The binder, a nanobody, covered a surface of a bacterial GYD family protein where a helix lies alongside β-strands. The helix presented several basic side chains, and the strands a mixture of aromatic, aliphatic and charged ones.

Target sequence: MPTFVLMTRLRPESLHDAHGRRAMGKGWLKKVQGLCPDVKWIAHYAILGPYDFMDIYDAPDVETAHRVSLISRSEGAVTAESWQALPYDRFLRLLEEVQP

Starting nanobody: DVQLVESGGGLVQAGGSLRVSCAASGRTSYILVVGWFRQAPGKEREFVAAIELMFDDTYYADSVKGRFTISRDSAKNTVYLQMNSLKPEDTAVYYCAASENMDEDTLKKPEGYEYWGQGTQVTVSS

Structure prediction before any mutation:
């Protein structure tokens, strides 16, 4: 399955309360599992930068990744971008294939 | 596939402490929940504790709250159950279980888990 990196930004007001933040995270995960049963989560990080969260997941296709981003936005994300990612060894094989 | 191996079981006197470990190997990147169950002779397998790995939420059976602590070491891909103030009624085979799905309604039930270890015996003498 293709791998995606979900980059999420929330409004600052959504980060005031740890208990509420935890409940929203659980609600989001439940919704994604229900609506996108083929998604497999690999990692979840709070990060320092222009985004608040980074989530690594596998999904069968681009439409599923799009649904994940839509669900994240419906659950309060201002920004929810899914970046397709390749394992480094597959990236190197692609480089070889485009060499004359 | 996922393989789970429990270790750290043994014989301990009442009031003592023991730490059991669950080491996961194989295709473990999708695991979201690790649980501990136990089974005494002639009894059904019962829930002890679980940890949800995405948000680090922990769950305990009422009979072990305040005495048992579940934790993890992501660097070693290992989940621990620290058992303090052990009682003879804690005597059982302890099983590690894992799931790729998180569901608060089923994480306390054996049916909520896809992968199981072989178990480790914990015996608490009076």
């Amino acid at each position: 399955m293709p791998t995606f990196v979900l980059m999420t930004r929330l409004r600052p007001e959504s980060l005031h309360d740890a208990h509420g933040r935890r409940a929203m995270g659980k609600g989001w995960l439940k919704k994604v599992q229900g609506l996108c049963p083929d998604v497999k989560w690999i990692a979840h990080y709070a990060i320092l930068g222009p985004y608040d969260f980074m989530d690594i997941y596998d999904a069968p296709d681009v439409e599923t990744a799009h649904r994940v981003s839509l669900i994240s936005r419906s659950e309060g994300a201002v920004t929810a971008e899914s970046w397709q990612a390749l394992p480094y060894d597959r990236f190197l094989r692609l480089l070889e294939e485009v060499q004359p | 596939d996922v393989q789970l191996v429990e270790s750290g079981g043994g014989l301990v006197q009442a009031g003592g402490s023991l730490r059991v470990s669950c080491a996961a190997s194989g295709r473990t990147s999708y695991i979201l929940v690790v649980g501990w169950f136990r089974q005494a002779p002639g009894k059904e397998r019962e829930f002890v504790a679980a940890i949800e790995l995405m948000f680090d939420d922990t769950y305990y059976a009422d009979s072990v709250k305040g005495r048992f602590t579940i934790s993890r070491d992501s660097a070693k891909n290992t989940v621990y159950l620290q058992m303090n103030s052990l009682k003879p009624e804690d005597t059982a085979v302890y099983y590690c279980a894992a799931s790729e799905n998180m569901d608060e309604d089923t994480l306390k039930k054996p049916e909520g888990y896809e992968y199981w270890g072989q178990g480790t015996q914990v015996t608490v003498s009076s």

All structures and binding effects described here came from computation, not experiment. Residues are numbered sequentially along each chain rather than by an antibody convention. Each variant was made from and compared with the reference, the best design up to that point. Mutations were always in the binder, and target residues are labelled as such.

## Variant 1

D57→E lengthened a CDR2 acid that lay against target R22 and K26 and formed salt bridges with both, while L107→V shortened a CDR3 residue with no lasting target contact. Predicted binding was essentially unchanged, and the starting design remained the reference. E57 kept both salt bridges and V107 stayed out of the interface, although binder Y59 lost its hydrogen bond to target K26. Either acid apparently suited this basic patch.

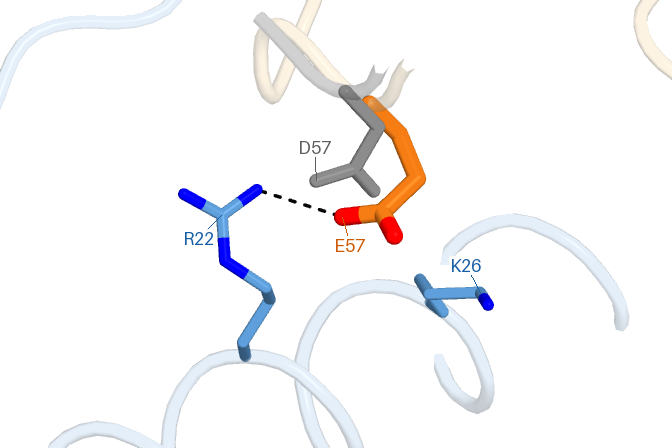
D57→E, with the old side chain in gray, the new one in orange, and target R22 and K26 in blue. These views use one predicted model apiece and draw its polar contacts as dashes; the text goes by what most predictions agree on, which may be fewer bonds.

## Variant 2

This variant combined Y30→F, F55→Y and E104→D. In CDR1, Y30 had rested on target K40, I42 and D58, hydrogen bonding to the last. In CDR2, F55 had contacted target G25, L29 and H44, with a backbone hydrogen bond to target R22. In CDR3, E104 had paired with target K26.

Predicted affinity decreased sharply, and the variant was dropped. The complex could not be modelled reliably, so its contacts were unknown. Removing the hydroxyl that bonded to target D58, or adding one at a largely nonpolar contact, may have been responsible.

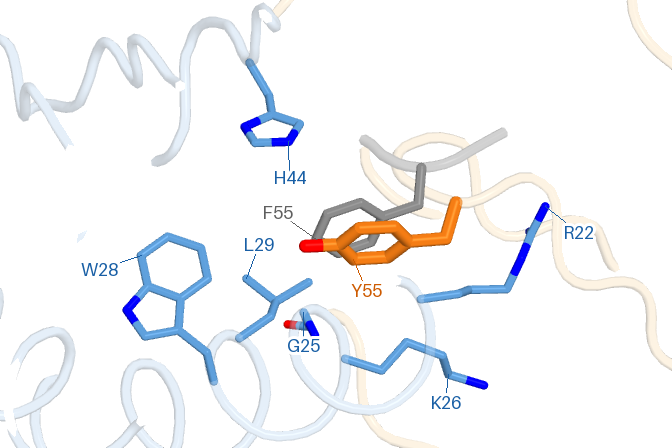
F55→Y among target R22, G25, K26, W28, L29 and H44.

## Variant 3

S29→F and M102→F were introduced with D57→E, at the acid bridging target R22 and K26. S29 in CDR1 had only grazed target W41 and I42, whereas M102 in CDR3 had lain on target L29 and made a backbone hydrogen bond to target Q33.

Predicted affinity stayed about level, and the reference was retained. F29 reached target I42, E57 preserved the salt bridges, and F102 added target K26 to the methionine's contacts. Both rings seemed to fit, but the extra contact brought no net benefit.

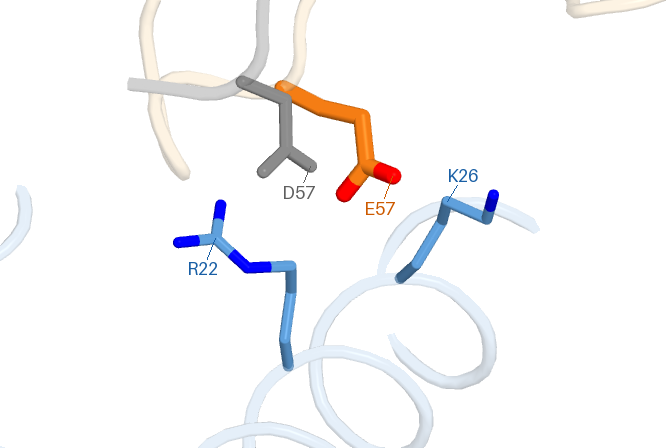
D57→E beside target R22 and K26.

## Variant 4

M54→F altered a CDR2 residue nestled among target W28, L29, W41 and H44. It came with M102→F, at the contact with target L29 and Q33, and E104→D, at the salt bridge to target K26.

The combination was predicted to improve binding and became the reference. F54 kept the methionine's partners and extended to target A43 and D55, while F102 maintained the contacts at its position. D104 made no persistent contact, but binder D105 gained a salt bridge to target K30. A rigid ring plausibly filled the aromatic site between helix and strands more fully, although no mutation was tested alone.

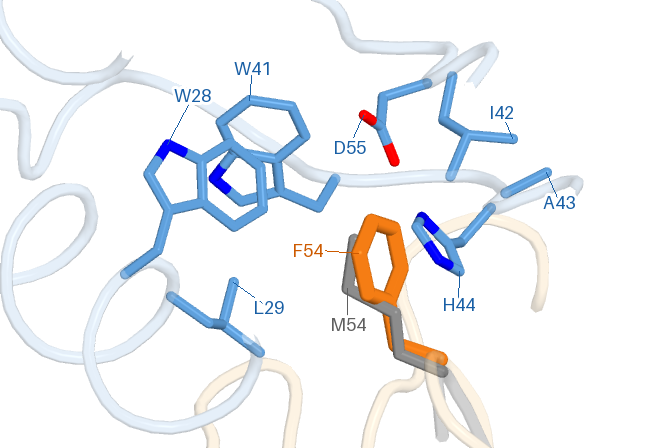
M54→F with target W28, L29, W41, I42, A43, H44 and D55.

## Variant 5

S29→W and E52→I changed two peripheral residues: S29 had brushed target W41 and I42, and E52 in CDR2 had brushed target L29. The variant was comparable by the score and was not kept. W29 settled against target I42 and I52 scarcely reached target K26, while binder F54 lost contact with target L29 and D55. As in variant 3, aromatic bulk at position 29 appeared to offer little.

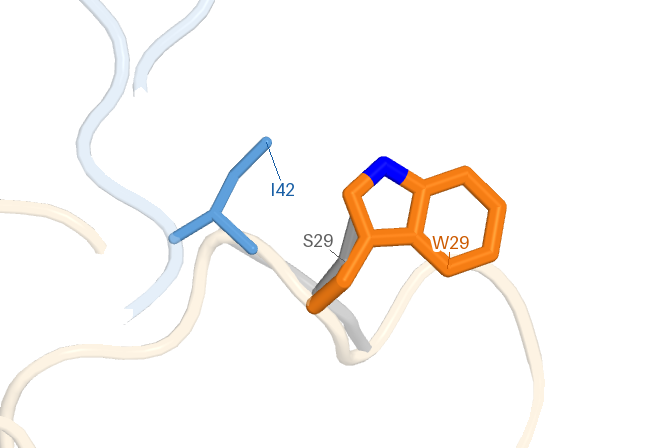
S29→W next to target I42.

## Variant 6

S29→R and N101→R placed arginines at two marginal contacts, the first near target W41 and I42 and the second, in CDR3, near target Q33. Predicted affinity increased, and both were carried forward.

R29 lay along target I42 and formed a salt bridge with target D58, and binder F54 also gained contact with target I42. R101 only skimmed target Q33 and G34. The contacts suggested R29 as the likelier contributor, since arginine could supply both packing and a complementary charge, which the aromatic residues tried there lacked.

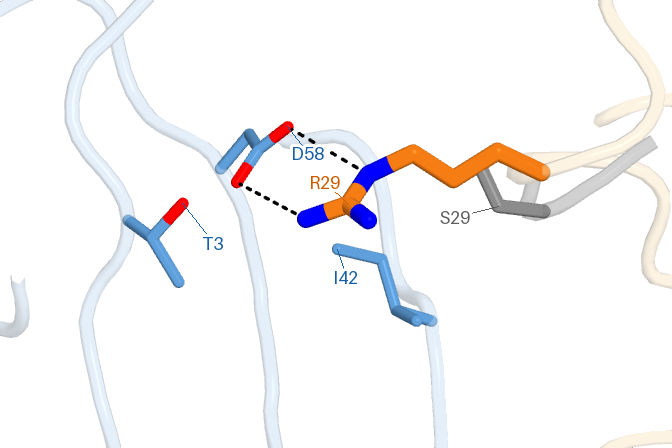
S29→R with target T3, I42 and D58.

## Variant 7

Y30→K replaced the tyrosine on target K40, I42 and D58, and D57→Q neutralized the acid paired with target R22 and K26. Predicted binding was greatly reduced, and the reference stood. No dependable binding geometry emerged. A lysine beside target K40 could have been repelled, and glutamine could not form salt bridges, but these possible costs could not be separated.

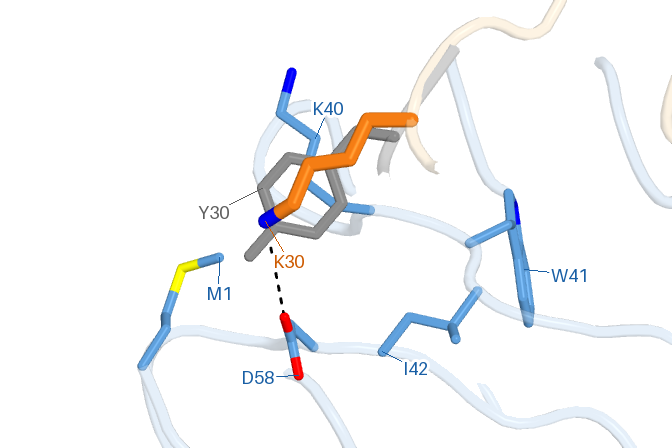
Y30→K with target M1, K40, W41, I42 and D58.

## Variant 8

D57→E, at the salt bridges to target R22 and K26, was joined by E52→D and K108→S, in CDR2 and CDR3 positions that lacked stable target contacts. This variant was superior by the score and became the reference.

E57 held both salt bridges, and D52 and S108 remained off the target. Binder D104 gained a salt bridge to target K26 as binder Y59 lost its hydrogen bond there. The contacts did not clearly explain the gain, particularly as D57→E had appeared in two neutral variants. An indirect effect on the loops was possible.

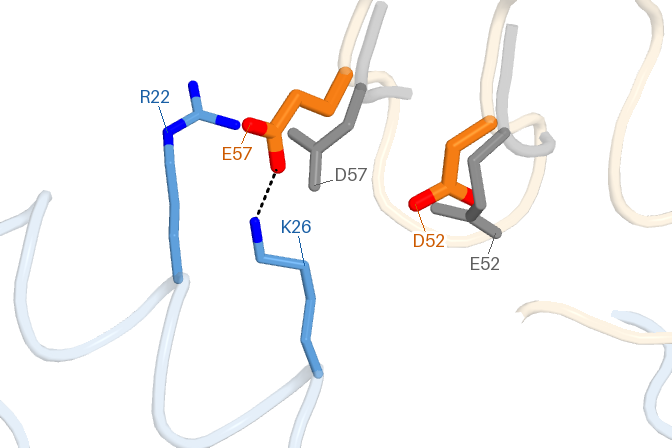
D57→E and E52→D with target R22 and K26.

## Variant 9

The mutations were F55→I, E100→W and R101→N. F55 had covered target G25, K26, L29 and H44, E100 in CDR3 had formed a salt bridge with target K40, and R101 had lightly touched target Q33 and G34.

Together they were predicted to impair binding severely and were discarded. The binder could not be placed with confidence. Because N101 had been present in earlier references, loss of the flat ring or of the salt bridge seemed the more probable cause.

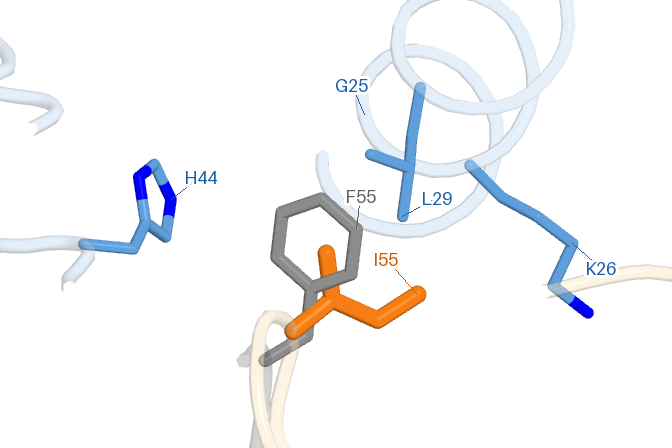
F55→I with target G25, K26, L29 and H44.

## Variant 10

R29→E reversed the charge of a residue that contacted target I42, hydrogen bonded to target T3 and paired with target D58. F54→M restored methionine in place of the ring lying among target W28, L29, W41, I42, A43 and H44.

Predicted affinity was lower, so neither was adopted. E29 made only glancing contacts, and M54 retained just target L29, W41 and H44. An acid near target D58 and a less completely filled hydrophobic site probably both contributed.

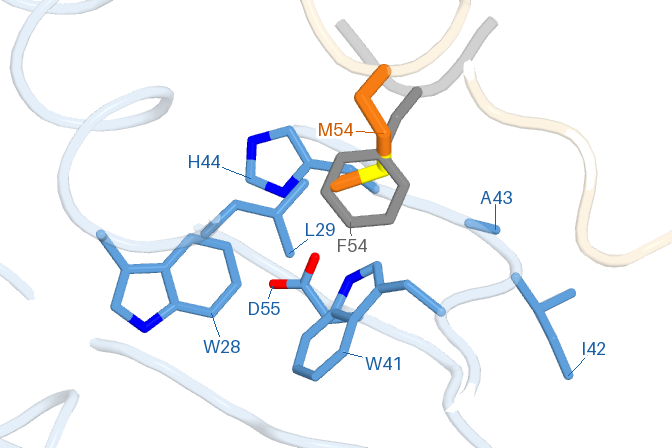
F54→M with target W28, L29, W41, I42, A43, H44 and D55.

## Variant 11

R29→E and F54→M again replaced the partner of target D58 and the ring beside target W28 and W41, now with E57→G at the acid bridging target R22 and K26. The variant was far inferior by the score and was set aside.

E29 again made little contact, M54 did not reach target I42 or A43, and G57 merely grazed target R22. Only the glycine distinguished this sequence from variant 10, so the larger penalty pointed to position 57, presumably through lost salt bridges or a more flexible loop.

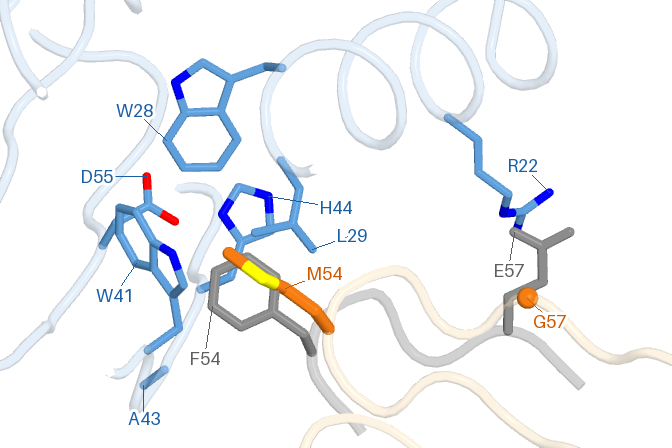
F54→M and E57→G with target R22, W28, L29, W41 and H44.

## Variant 12

Y30→Q exchanged the ring on target K40, I42 and D58 for an amide, and D56→Y altered a CDR2 residue in faint contact with target R22. Predicted affinity decreased steeply, leaving the reference in place.

Q30 touched only target K40, and Y56 remained peripheral. Binder R29 lost its hydrogen bond to target T3, and binder F54 lost target I42 and A43. This suggested that the tyrosine also helped seat other binder residues against the strands.

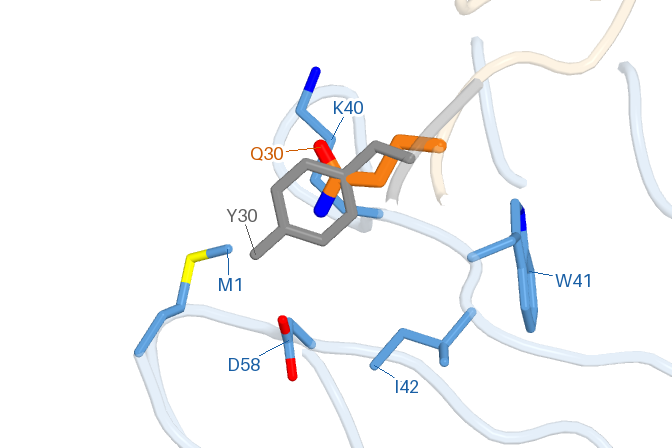
Y30→Q with target M1, K40, W41, I42 and D58.

## Variant 13

Y30→V, at the same contact with target K40, I42 and D58, was combined with E100→W and D104→Q. E100 had formed a salt bridge with target K40, and D104 with target K26 and K30.

Predicted binding was much reduced, and none was retained. V30 and Q104 hardly reached the target, while W100 leaned on target K40 without balancing its charge. Binder R29 and F54 lost the same contacts as in variant 12, consistent with a supporting role for Y30, though the missing salt bridges may also have mattered.

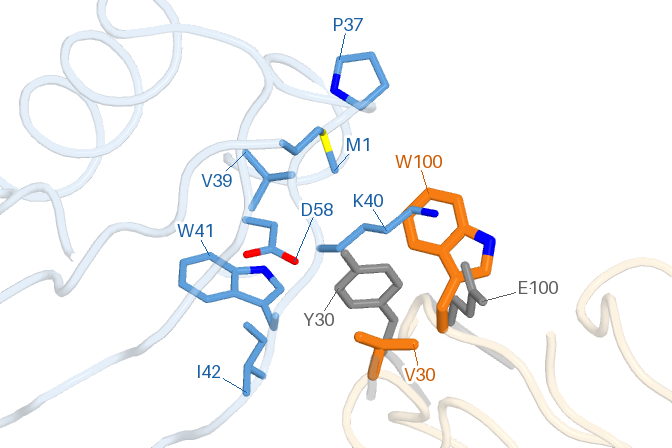
Y30→V and E100→W with target K40, W41, I42, D58 and nearby residues.

## Variant 14

E57→D and D104→E changed the lengths of two acids, the first paired with target R22 and K26 and the second with target K26 and K30. F102→L replaced a ring resting on target K26 and L29.

Predicted binding was effectively unchanged, as was the reference. D57 kept both salt bridges, and E104 kept the one to target K26. L102 still contacted target L29 and preserved the backbone hydrogen bond to target Q33. Charge and hydrophobic character seemed to matter more than exact shape at these positions.

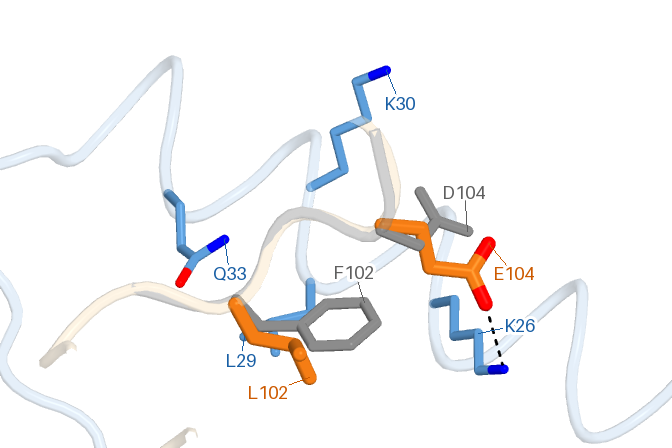
F102→L and D104→E with target K26, L29, K30 and Q33.

## Variant 15

Y30→D, F55→H and E57→I replaced, respectively, the ring on target K40, I42 and D58, the ring on target G25, K26, L29 and H44, and the acid paired with target R22 and K26.

Predicted affinity was far lower, and the variant was rejected. With no trustworthy model of the complex, the cause remained uncertain. An acid facing target D58, a more polar ring on the helix and the loss of charge pairing were all plausible liabilities.

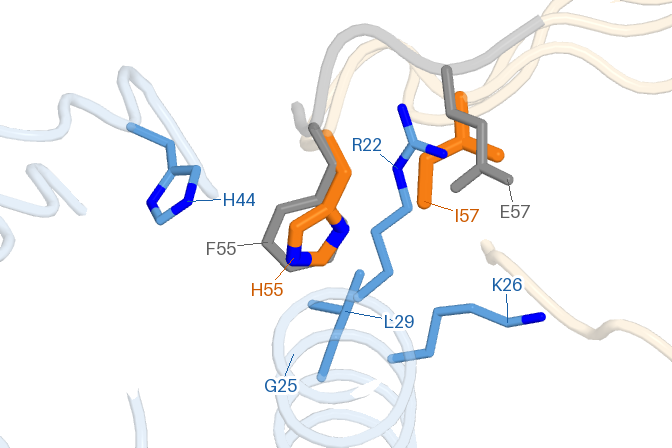
F55→H and E57→I with target R22, G25, K26, L29 and H44.

## Variant 16

Y30→W and F55→W enlarged the ring bonded to target D58 and the ring lying over target G25 and L29, while E57→L removed the acid serving target R22 and K26. These mutations were predicted to impair binding and were not carried forward.

W30 contacted target M1 and K40 and still hydrogen bonded to target D58, but lost target I42. W55 kept the phenylalanine's partners, and L57 touched target R22 without a salt bridge. Preserving both aromatic surfaces and the hydrogen bond may explain why the penalty was smaller than in variant 15.

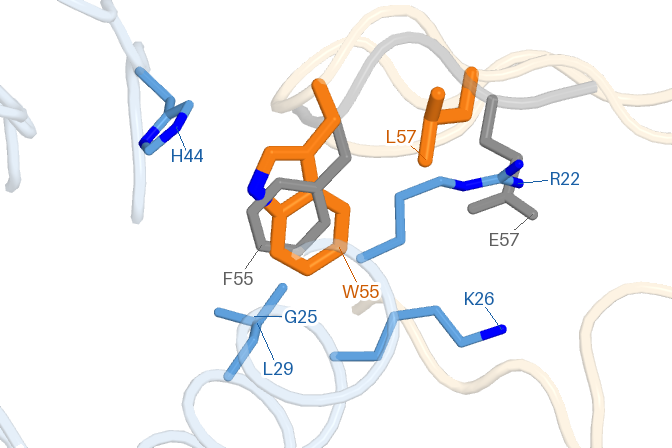
F55→W and E57→L with target R22, G25, K26, L29 and H44.

## Final design and target preferences

Variant 8 was the best design overall, with much higher predicted affinity than the start and a confidently modelled interface. It accumulated S29→R, E52→D, M54→F, D57→E, N101→R, M102→F, E104→D and K108→S.

Final nanobody: DVQLVESGGGLVQAGGSLRVSCAASGRTRYILVVGWFRQAPGKEREFVAAIDLFFDETYYADSVKGRFTISRDSAKNTVYLQMNSLKPEDTAVYYCAASERFDDDTLSKPEGYEYWGQGTQVTVSS

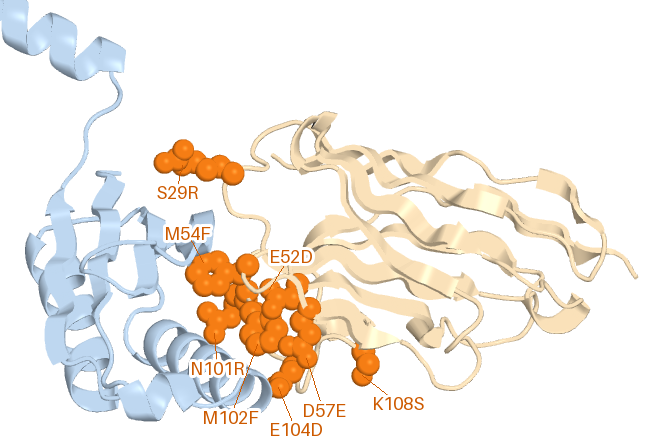
The final complex, with the target in pale blue, the binder in pale orange and side chains that differ from the start as orange spheres.

The predictions favored an aromatic center flanked by complementary charges. Binder F54 filled the site around target W28 and W41, F55 covered the adjacent helix, and Y30 lay on the strands while hydrogen bonding to target D58. Around them, the favored design had arginine at binder position 29 for target D58, an acid at 57 for target R22 and K26, E100 for target K40, and acids at 103 to 105 for target K26 and K30. Binder positions 57 and 104 accepted either acid, and position 102 accepted methionine, phenylalanine or leucine against target L29.

The predictions disfavored every variant that replaced binder Y30, F55 or E100, removed the charge at 57, or combined an acid at 29 with methionine at 54. Aromatic bulk at 29 brought no evident gain. Because the mutations came in groups, these preferences were largely inferred, but together they favored keeping the central rings and matching the target's charges around them.